A histidine on an exposed loop is the most distinctive feature of this site: it is the only aromatic side chain there, on a surface otherwise made of small, greasy and charged residues. The target is the ribonuclease P protein component from a member of the Betaproteobacteria, the protein partner of the RNA that trims the 5′ ends of precursor tRNAs. The binder is a nanobody. Structures and binding effects alike are inferred by computation here, not observed, and whether any of these designs really binds is unknown.

Target sequence: MISSKLPRESRLCGAANYTGRFAAKIRSGHFILLSRENSASIGRIGVSLSKKHIPLAVVRNRVRRQVKELFRTSDCLARSEDLVIRATKEIMKADLVAIKLELTQLWSQRKK

Starting nanobody: QVQLQESGGGLVQPGGSLRLSCAASGSIFSSATFGWYRQVPGKERELVATIFRSGFPLFADSARGRFTISRGNAKNTVYLQMNNLKPEDTAVYYCWSAGATPGETETWGQGTQVTVSS

In silico complex, binder last:
């Protein structure tokens, strides 16, 4: 049974989110969505946001929340797949409404 | 201080086209994100299109394929070209700009009415 919050084991943490081979990549204006098979029997989500691209912590936290919500509301937890969203361009606080739409559209392009 | 002034709204038949203009005063044009929102009475403003400071254009699903967004650098003006207009596109259209730096606040225009009716 999946709770209303993401299980801790479904979160990718640390430097591993940024390295290794990924089988698929999908790009948008500010992000890349990376995926790979895992052996963990559960889907996992990572969000790679640097201070270089996103200097304000409040903005980074809003992006993380949006990505986790997309992951939580999809069938991803039932798959043995790691997903990583990585920011590739500068994002400011005022961009956040448009960034939410960008992430939603990027997420919809994912193969199921 | 940046000010935004919309123009180009009006009455048009379904299937028609309009081009909205957003003239920006100030020195931040080349480094700012601009966008267009619209509002139907009784609803919240909704994003229609953005041109990010990175150069990337983004469109709401309702606008994709019918609208384009561009910058006129010589005139500090952002354009929204709206083609194949439908009655559901009827709204007040607002130009919007994000600040050029992390500390700057967003700016809104006063709005221009677009009405699509036969």
């Amino acid at each position: 049974m999946i709770s209303s919050k993401l299980p801790r084991e479904s979160r990718l943490c640390g430097a591993a989110n940024y390295t290794g081979r990924f089988a698929a990549k999908i790009r948008s204006g500010h992000f890349i969505l990376l995926s790979r098979e895992n052996s963990a029997s559960i889907g996992r989500i990572g969000v790679s946001l640097s201070k270089k691209h996103i200097p304000l912590a409040v903005v980074r936290n809003r992006v993380r929340r949006q990505v986790k919500e997309l992951f939580r509301t999809s069938d991803c937890l039932a798959r043995s797949e790691d997903l990583v969203i990585r920011a590739t361009k500068e994002i400011m606080k005022a961009d956040l409404v448009a960034i939410k739409l960008e992430l939603t559209q990027l997420w919809s392009q994912r193969k199921k | 201080q940046v000010q935004l002034q919309e123009s180009g709204g009006g009455l048009v038949q379904p299937g028609g086209s309009l081009r909205l203009s957003c003239a920006a005063s100030g020195s931040i044009f080349s480094s700012a994100t601009f966008g267009w929102y619209r509002q139907v009475p009784g609803k919240e403003r909704e994003l229609v299109a953005t041109i990010f400071r990175s150069g990337f254009p983004l469109f709401a699903d309702s606008a994709r394929g019918r609208f384009t967004i561009s910058r006129g650098n010589a005139k500090n003006t952002v354009y929204l070209q709206m083609n194949n207009l439908k009655p559901e596109d009827t709204a007040v259209y607002y130009c919007w700009s994000a600040g050029a730096t992390p500390g700057e606040t967003e700016t809104w225009g006063q709005g221009t009415q677009v009405t699509v009716s036969s």

Residues are numbered sequentially along each chain. The histidine is the target's His30, beside Ser28 and Gly29. A nearby helix carries Ala94, Asp95, Ala98, Leu101, Glu102 and Gln105. In the starting model, the binder's CDR2 does most of the work: Phe52 lies against His30, Asp95 and the target's Ala98, Arg53 pairs with Asp95, and Phe56 rests on Ser28 and Gly29. Each round below edits the current lead, which at first is this starting design.

Round 1 combines S54D, F56Y and A100Q. Together they yield a binder that is predicted to grip the target more firmly than the current lead, so all three are carried forward. Ser54 hardly reaches His30, while Asp54 hydrogen-bonds to it. Tyr56 keeps the aromatic ring and adds a hydrogen bond to the backbone of Gly29, probably thanks to its hydroxyl. Gln100 has no steady contact. The three are not tested apart.

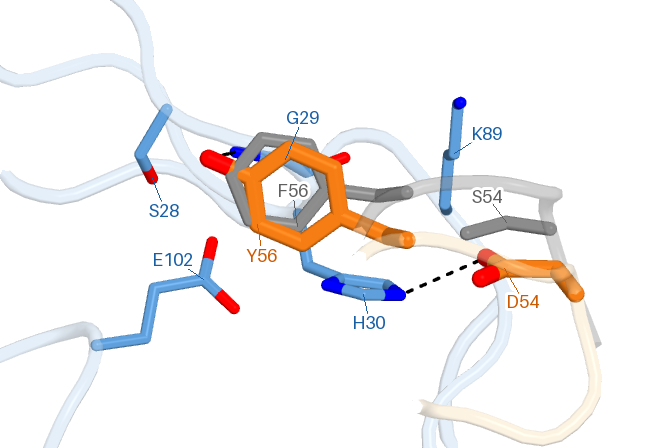
S54D and F56Y near the target's Ser28, Gly29, His30, Lys89 and Glu102 (old side chains gray, new ones orange, target residues blue). In every panel, a dashed line is a polar contact in that particular model; a bond that most other predictions lack is treated as absent in the text.

Round 2 combines R53I, D54S and Y56T. Against the target, this variant is predicted to perform far worse than the current lead, which stays. In the lead, Arg53 pairs with the target's Glu90, Asp54 bonds to His30 and Tyr56 covers Gly29 and His30. The variant's modelled placement is too uncertain to show new contacts. One likely factor is that isoleucine has no charge to offer an acidic neighbor.

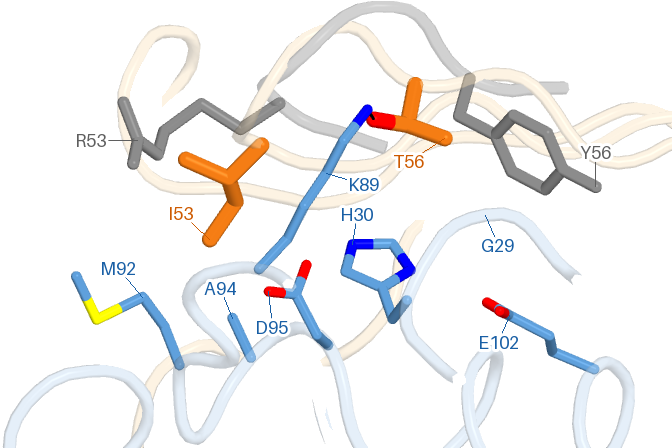
R53I and Y56T, with target residues including His30, Met92, Asp95 and Glu102.

Round 3 is R53E alone. The edit is predicted to hurt binding badly, and the current lead stays. Arg53 forms a salt bridge with the target's Glu90; glutamate reverses the charge, so attraction there would presumably become repulsion. No reliable placement emerges for the variant.

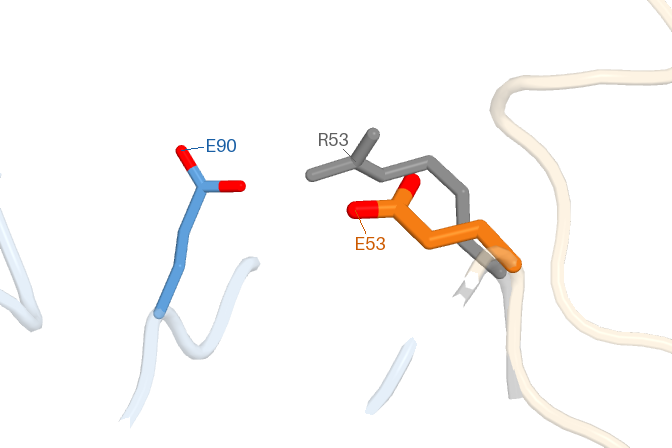
R53E by the target's Glu90, with the variant laid onto the earlier design's pose.

Round 4 combines Y56D and G99R. Once both are adopted, the binder is expected to bind the target more loosely, and the current lead stays. The model moves to a different pose, where Asp56 pairs with the target's Lys25 and Arg27, and Arg99 with its Glu37. These salt bridges apparently don't make up for the contacts left behind, though nothing in the model shows which edit matters more.

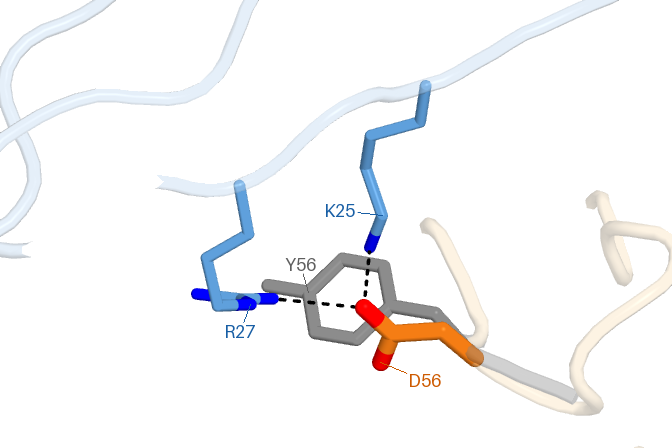
Y56D by the target's Lys25 and Arg27, with the old binder laid onto the new pose.

Round 5 combines T33W and Y56D. Introduced together, they are predicted to impair binding severely, and the current lead stays. Thr33 hydrogen-bonds to the target's Asp95, and Tyr56 covers Gly29 and His30. The new pose is unreliable, but aspartate has no ring to lay on that loop, which may be part of the problem. The much bulkier Trp33 may share the blame.

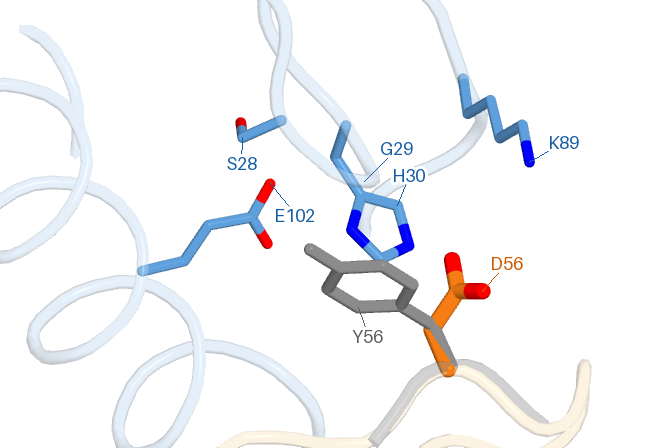
Y56D near the target's Ser28, Gly29, His30, Lys89 and Glu102, with the variant laid onto the earlier pose.

Round 6 combines R53N, Y56K and L58I. The result is a binder predicted to grip the target far less firmly than the current lead, which stays. Asparagine is neutral, so the salt bridge to Glu90 can't form; that is a plausible contributor. Lysine also removes the ring at 56, and Leu58, which sits against the target's Leu101 and Glu102, changes only in shape. No dependable pose separates their effects.

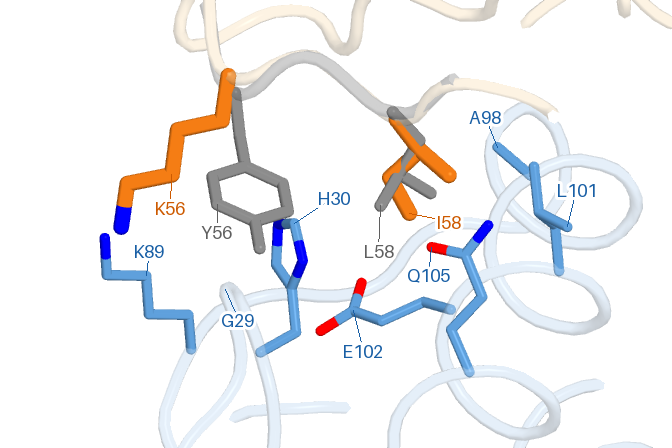
Y56K and L58I, with target residues including His30, Leu101, Glu102 and Gln105, and the variant laid onto the earlier pose.

Round 7 is L58V alone. Against the target, this variant is predicted to perform about on par with the current lead, which stays. Val58 still touches Leu101 and Glu102 and also reaches the target's Ala98 and Gln105. Swapping one greasy side chain for a slightly smaller one probably changes too little to matter.

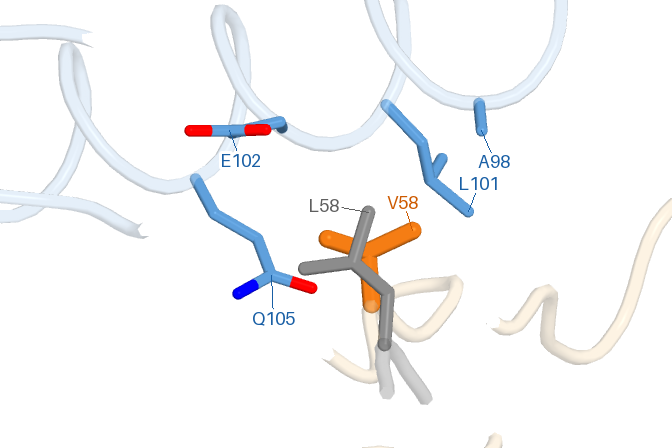
L58V against the target's Ala98, Leu101, Glu102 and Gln105.

Round 8 combines R53D, Y56L and G99N. The set is predicted to hurt binding badly, and the current lead stays. Asp53 would put a negative charge where Arg53 meets Glu90, a likely source of repulsion. Leu56 also lacks the hydroxyl and ring of tyrosine, while Gly99 only grazes the target's Ala94 to begin with. The pose is again unreliable.

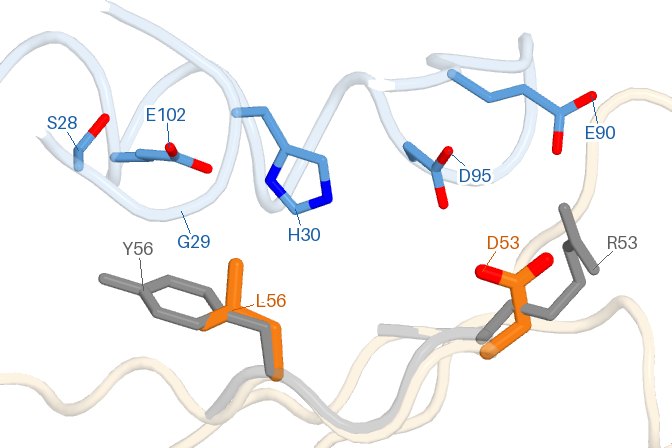
R53D and Y56L, with target residues including His30, Glu90, Asp95 and Glu102, and the variant laid onto the earlier pose.

Round 9 combines D54S and F59W. With both adopted, the binder is predicted to bind the target more loosely, and the current lead stays. Ser54 loses the hydrogen bond to His30 and finds no steady partner, perhaps because it is shorter and uncharged. Trp59 keeps the bond that the backbone at 59 makes to the target's Gln105. The cost of each edit remains unknown.

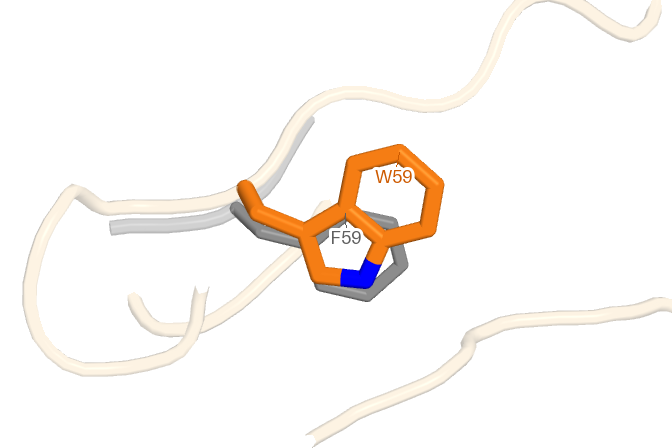
F59W, with no target residue close enough to be drawn.

Round 10 combines F52L, D54E and G99A. Introduced into this binder, they are predicted to impair binding severely, and the current lead stays. Phe52 lies against His30, Asp95, Ala98 and Ile99 of the target, and leucine gives up its aromatic ring, a possible reason for the loss. Glu54 keeps the charge on a longer side chain. Without a trustworthy pose, the edits can't be told apart.

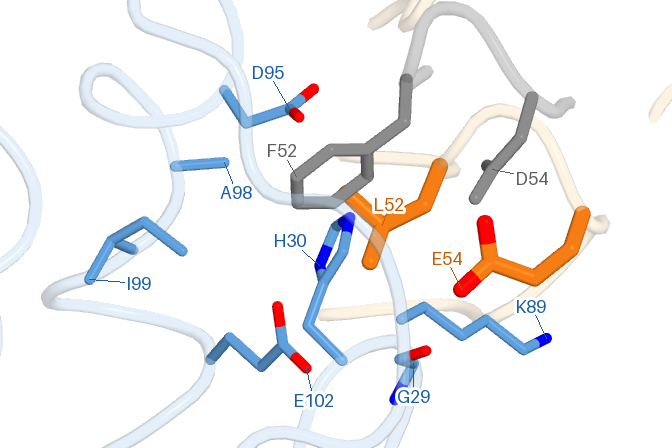
F52L and D54E, with target residues including His30, Lys89, Asp95 and Ile99.

Round 11 combines A98L and P102T, both in the binder's CDR3. They yield a binder predicted to grip the target about as firmly as the current lead, which stays. Leu98 rests on the target's Ala94 just as the binder's Ala98 does, and residue 102 only brushes Lys93 either way. The extra bulk seems to find little new surface.

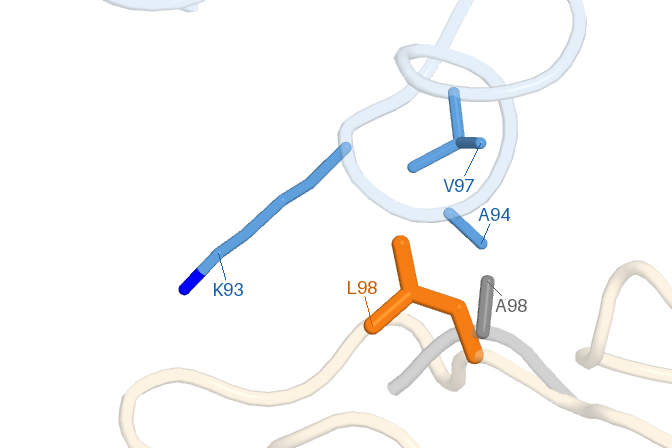
The binder's A98L near the target's Lys93, Ala94 and Val97.

Round 12 combines T33I, F52I and G103Y. Against the target, this variant is predicted to perform far worse than the current lead, which stays. Ile33 can't make the side-chain hydrogen bond that Thr33 makes to Asp95, and Ile52 lacks the ring of Phe52; the second change may weigh more, given how many target residues Phe52 touches. The uncertain pose leaves that open.

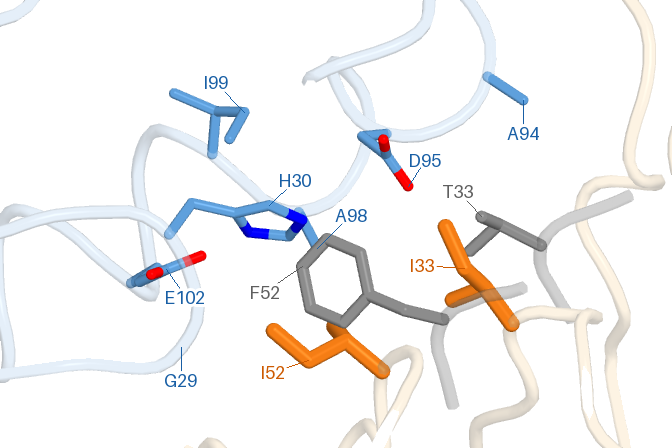
T33I and F52I, with target residues including His30, Ala94, Asp95 and Ile99.

Round 13 combines T33I, D54Y and G99S. Taken together, the edits seem not to matter for predicted binding, and the current lead stays. Ile33 trades the bond to Asp95 for contact with Ala94. Tyr54 rests on His30 and Lys89, so an aromatic ring can perhaps stand in for the aspartate's charge. Ser99, like Gly99, only grazes Ala94.

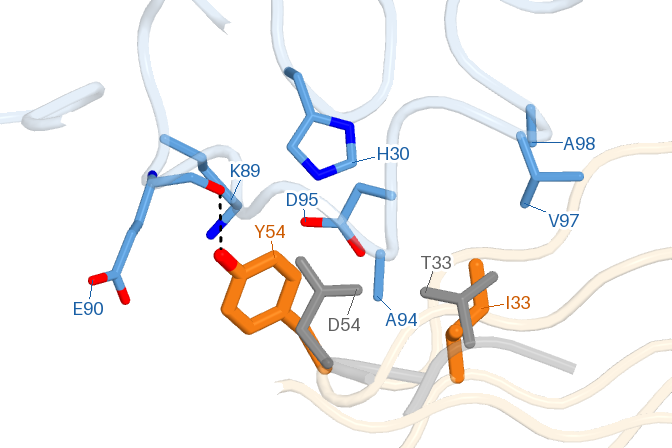
T33I and D54Y, with target residues including His30, Lys89, Ala94 and Asp95.

Round 14 is L58S alone. Once it is adopted, the binder is predicted to bind the target more tightly, and Ser58 is carried forward. It still touches Leu101 and Glu102, and a small polar side chain may simply suit the charged Glu102 better than a greasy one. Elsewhere, Asp54 switches from His30 to a salt bridge with Lys89, while the contacts from Thr33 to Asp95 and Arg53 to Glu90 fade.

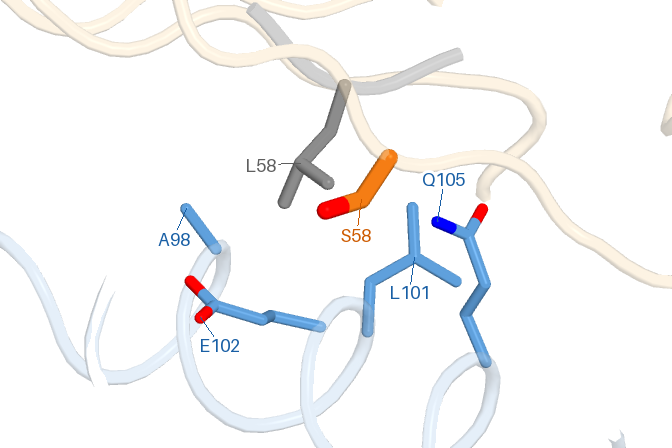
L58S against the target's Ala98, Leu101, Glu102 and Gln105.

Round 15 is E104V alone. Introduced into this binder, it is predicted to have almost no effect on binding, and the current lead stays. Neither Glu104 nor Val104 has a steady contact with the target, which probably explains the indifference.

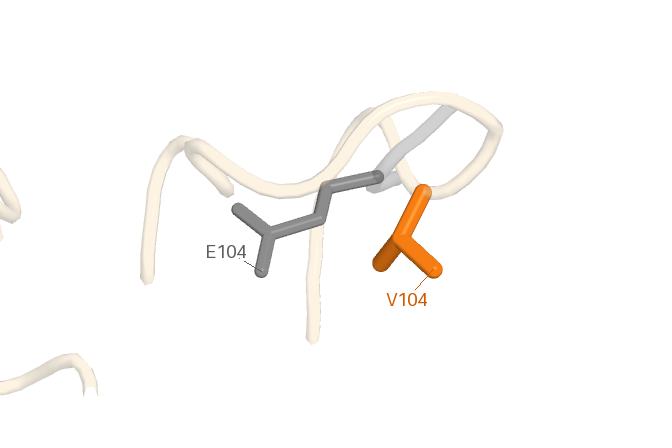
E104V, with no target residue close enough to be drawn.

Round 16 combines Y56D and F59L. They yield a binder predicted to grip the target less firmly than the current lead, which stays. Asp56 loses the tyrosine's contacts with Ser28 and Gly29 and sits near Glu102, where like charges probably repel. Leu59 keeps the backbone bond to Gln105, but Arg64 loses its bonds to Gln105 and Ser108. The share of each edit is unclear.

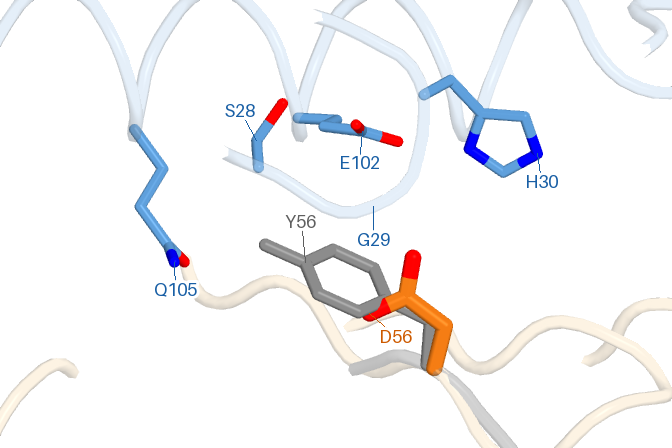
Y56D near the target's Ser28, Gly29, His30, Glu102 and Gln105.

Round 17 is G99I alone. Against the target, this variant is predicted to perform about on par with the current lead, which stays. Ile99 only skims Ala94, as glycine does, so its added bulk probably meets little of the target. Asp54 goes back from Lys89 to His30, with no clear net effect.

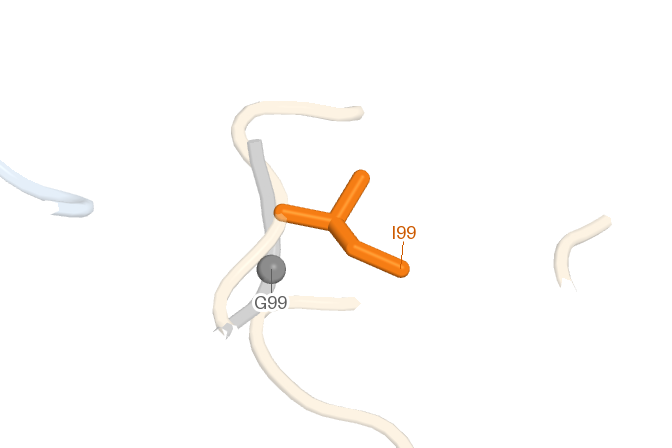
G99I, with no target residue close enough to be drawn.

Round 18 combines T33I and G99I. The pair seems to help predicted binding, and both edits are carried forward. Since G99I alone changes little, the gain points to T33I or to the two acting together. Ile33 makes only light contact with Ala94, Asp95 and Ala98 of the target. Gln100 now touches Met92 and hydrogen-bonds to the backbone of Lys93 and Ala94, but the contacts don't show why.

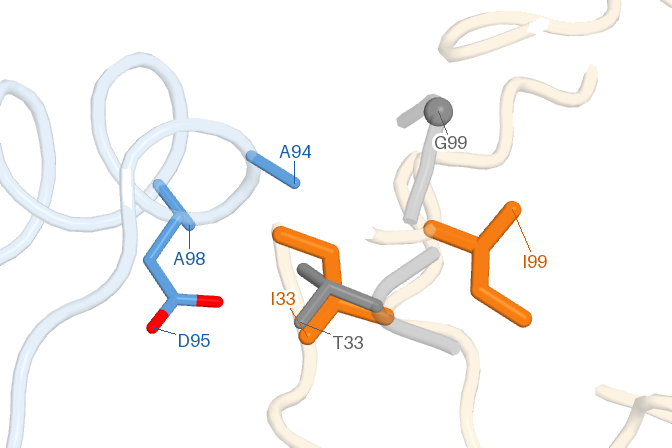
T33I and G99I near the target's Ala94, Asp95 and Ala98.

The lead from round 18 is the best design overall, and its binding is predicted to be far stronger than that of the starting nanobody: QVQLQESGGGLVQPGGSLRLSCAASGSIFSSAIFGWYRQVPGKERELVATIFRDGYPSFADSARGRFTISRGNAKNTVYLQMNNLKPEDTAVYYCWSAIQTPGETETWGQGTQVTVSS

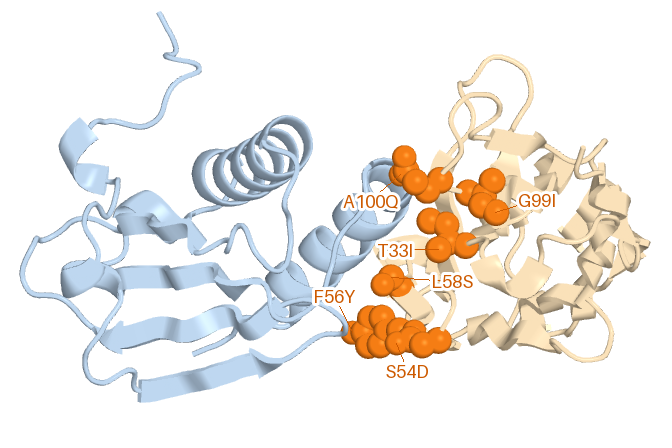
The whole final complex, target pale blue and binder pale orange, with the side chains that differ from the start as orange spheres.

What the predictions favor for this target is a CDR2 that reaches both the His30 loop and the helix beside it. Position 53 wants a positive charge facing Asp95 and Glu90: glutamate alone is predicted to be very costly, and the other replacements, neutral or acidic, all fall in losing combinations. Position 56 favors tyrosine, whose ring and hydroxyl both serve the Ser28–Gly29 loop; aspartate, threonine, lysine and leucine all appear in weaker variants, though never alone. Position 52 probably needs its phenylalanine, since leucine and isoleucine appear only in poor combinations.

Position 54 suits aspartate, which can reach His30 or Lys89, and tyrosine looks tolerable. Position 58 is best small and polar, the clearest single-edit gain, while valine merely matches leucine. Phe59 is best left alone, with the caveat that its replacements were only tried beside other edits. In CDR1, isoleucine at 33 looks useful alongside Ile99, but its results in other combinations are mixed. In CDR3, Gln100 earns its place in the final model through the backbone of Lys93 and Ala94, whereas 99 and 104 have little direct influence. Above all, avoid putting negative charge at 53 or 56, where acidic target residues lie close by.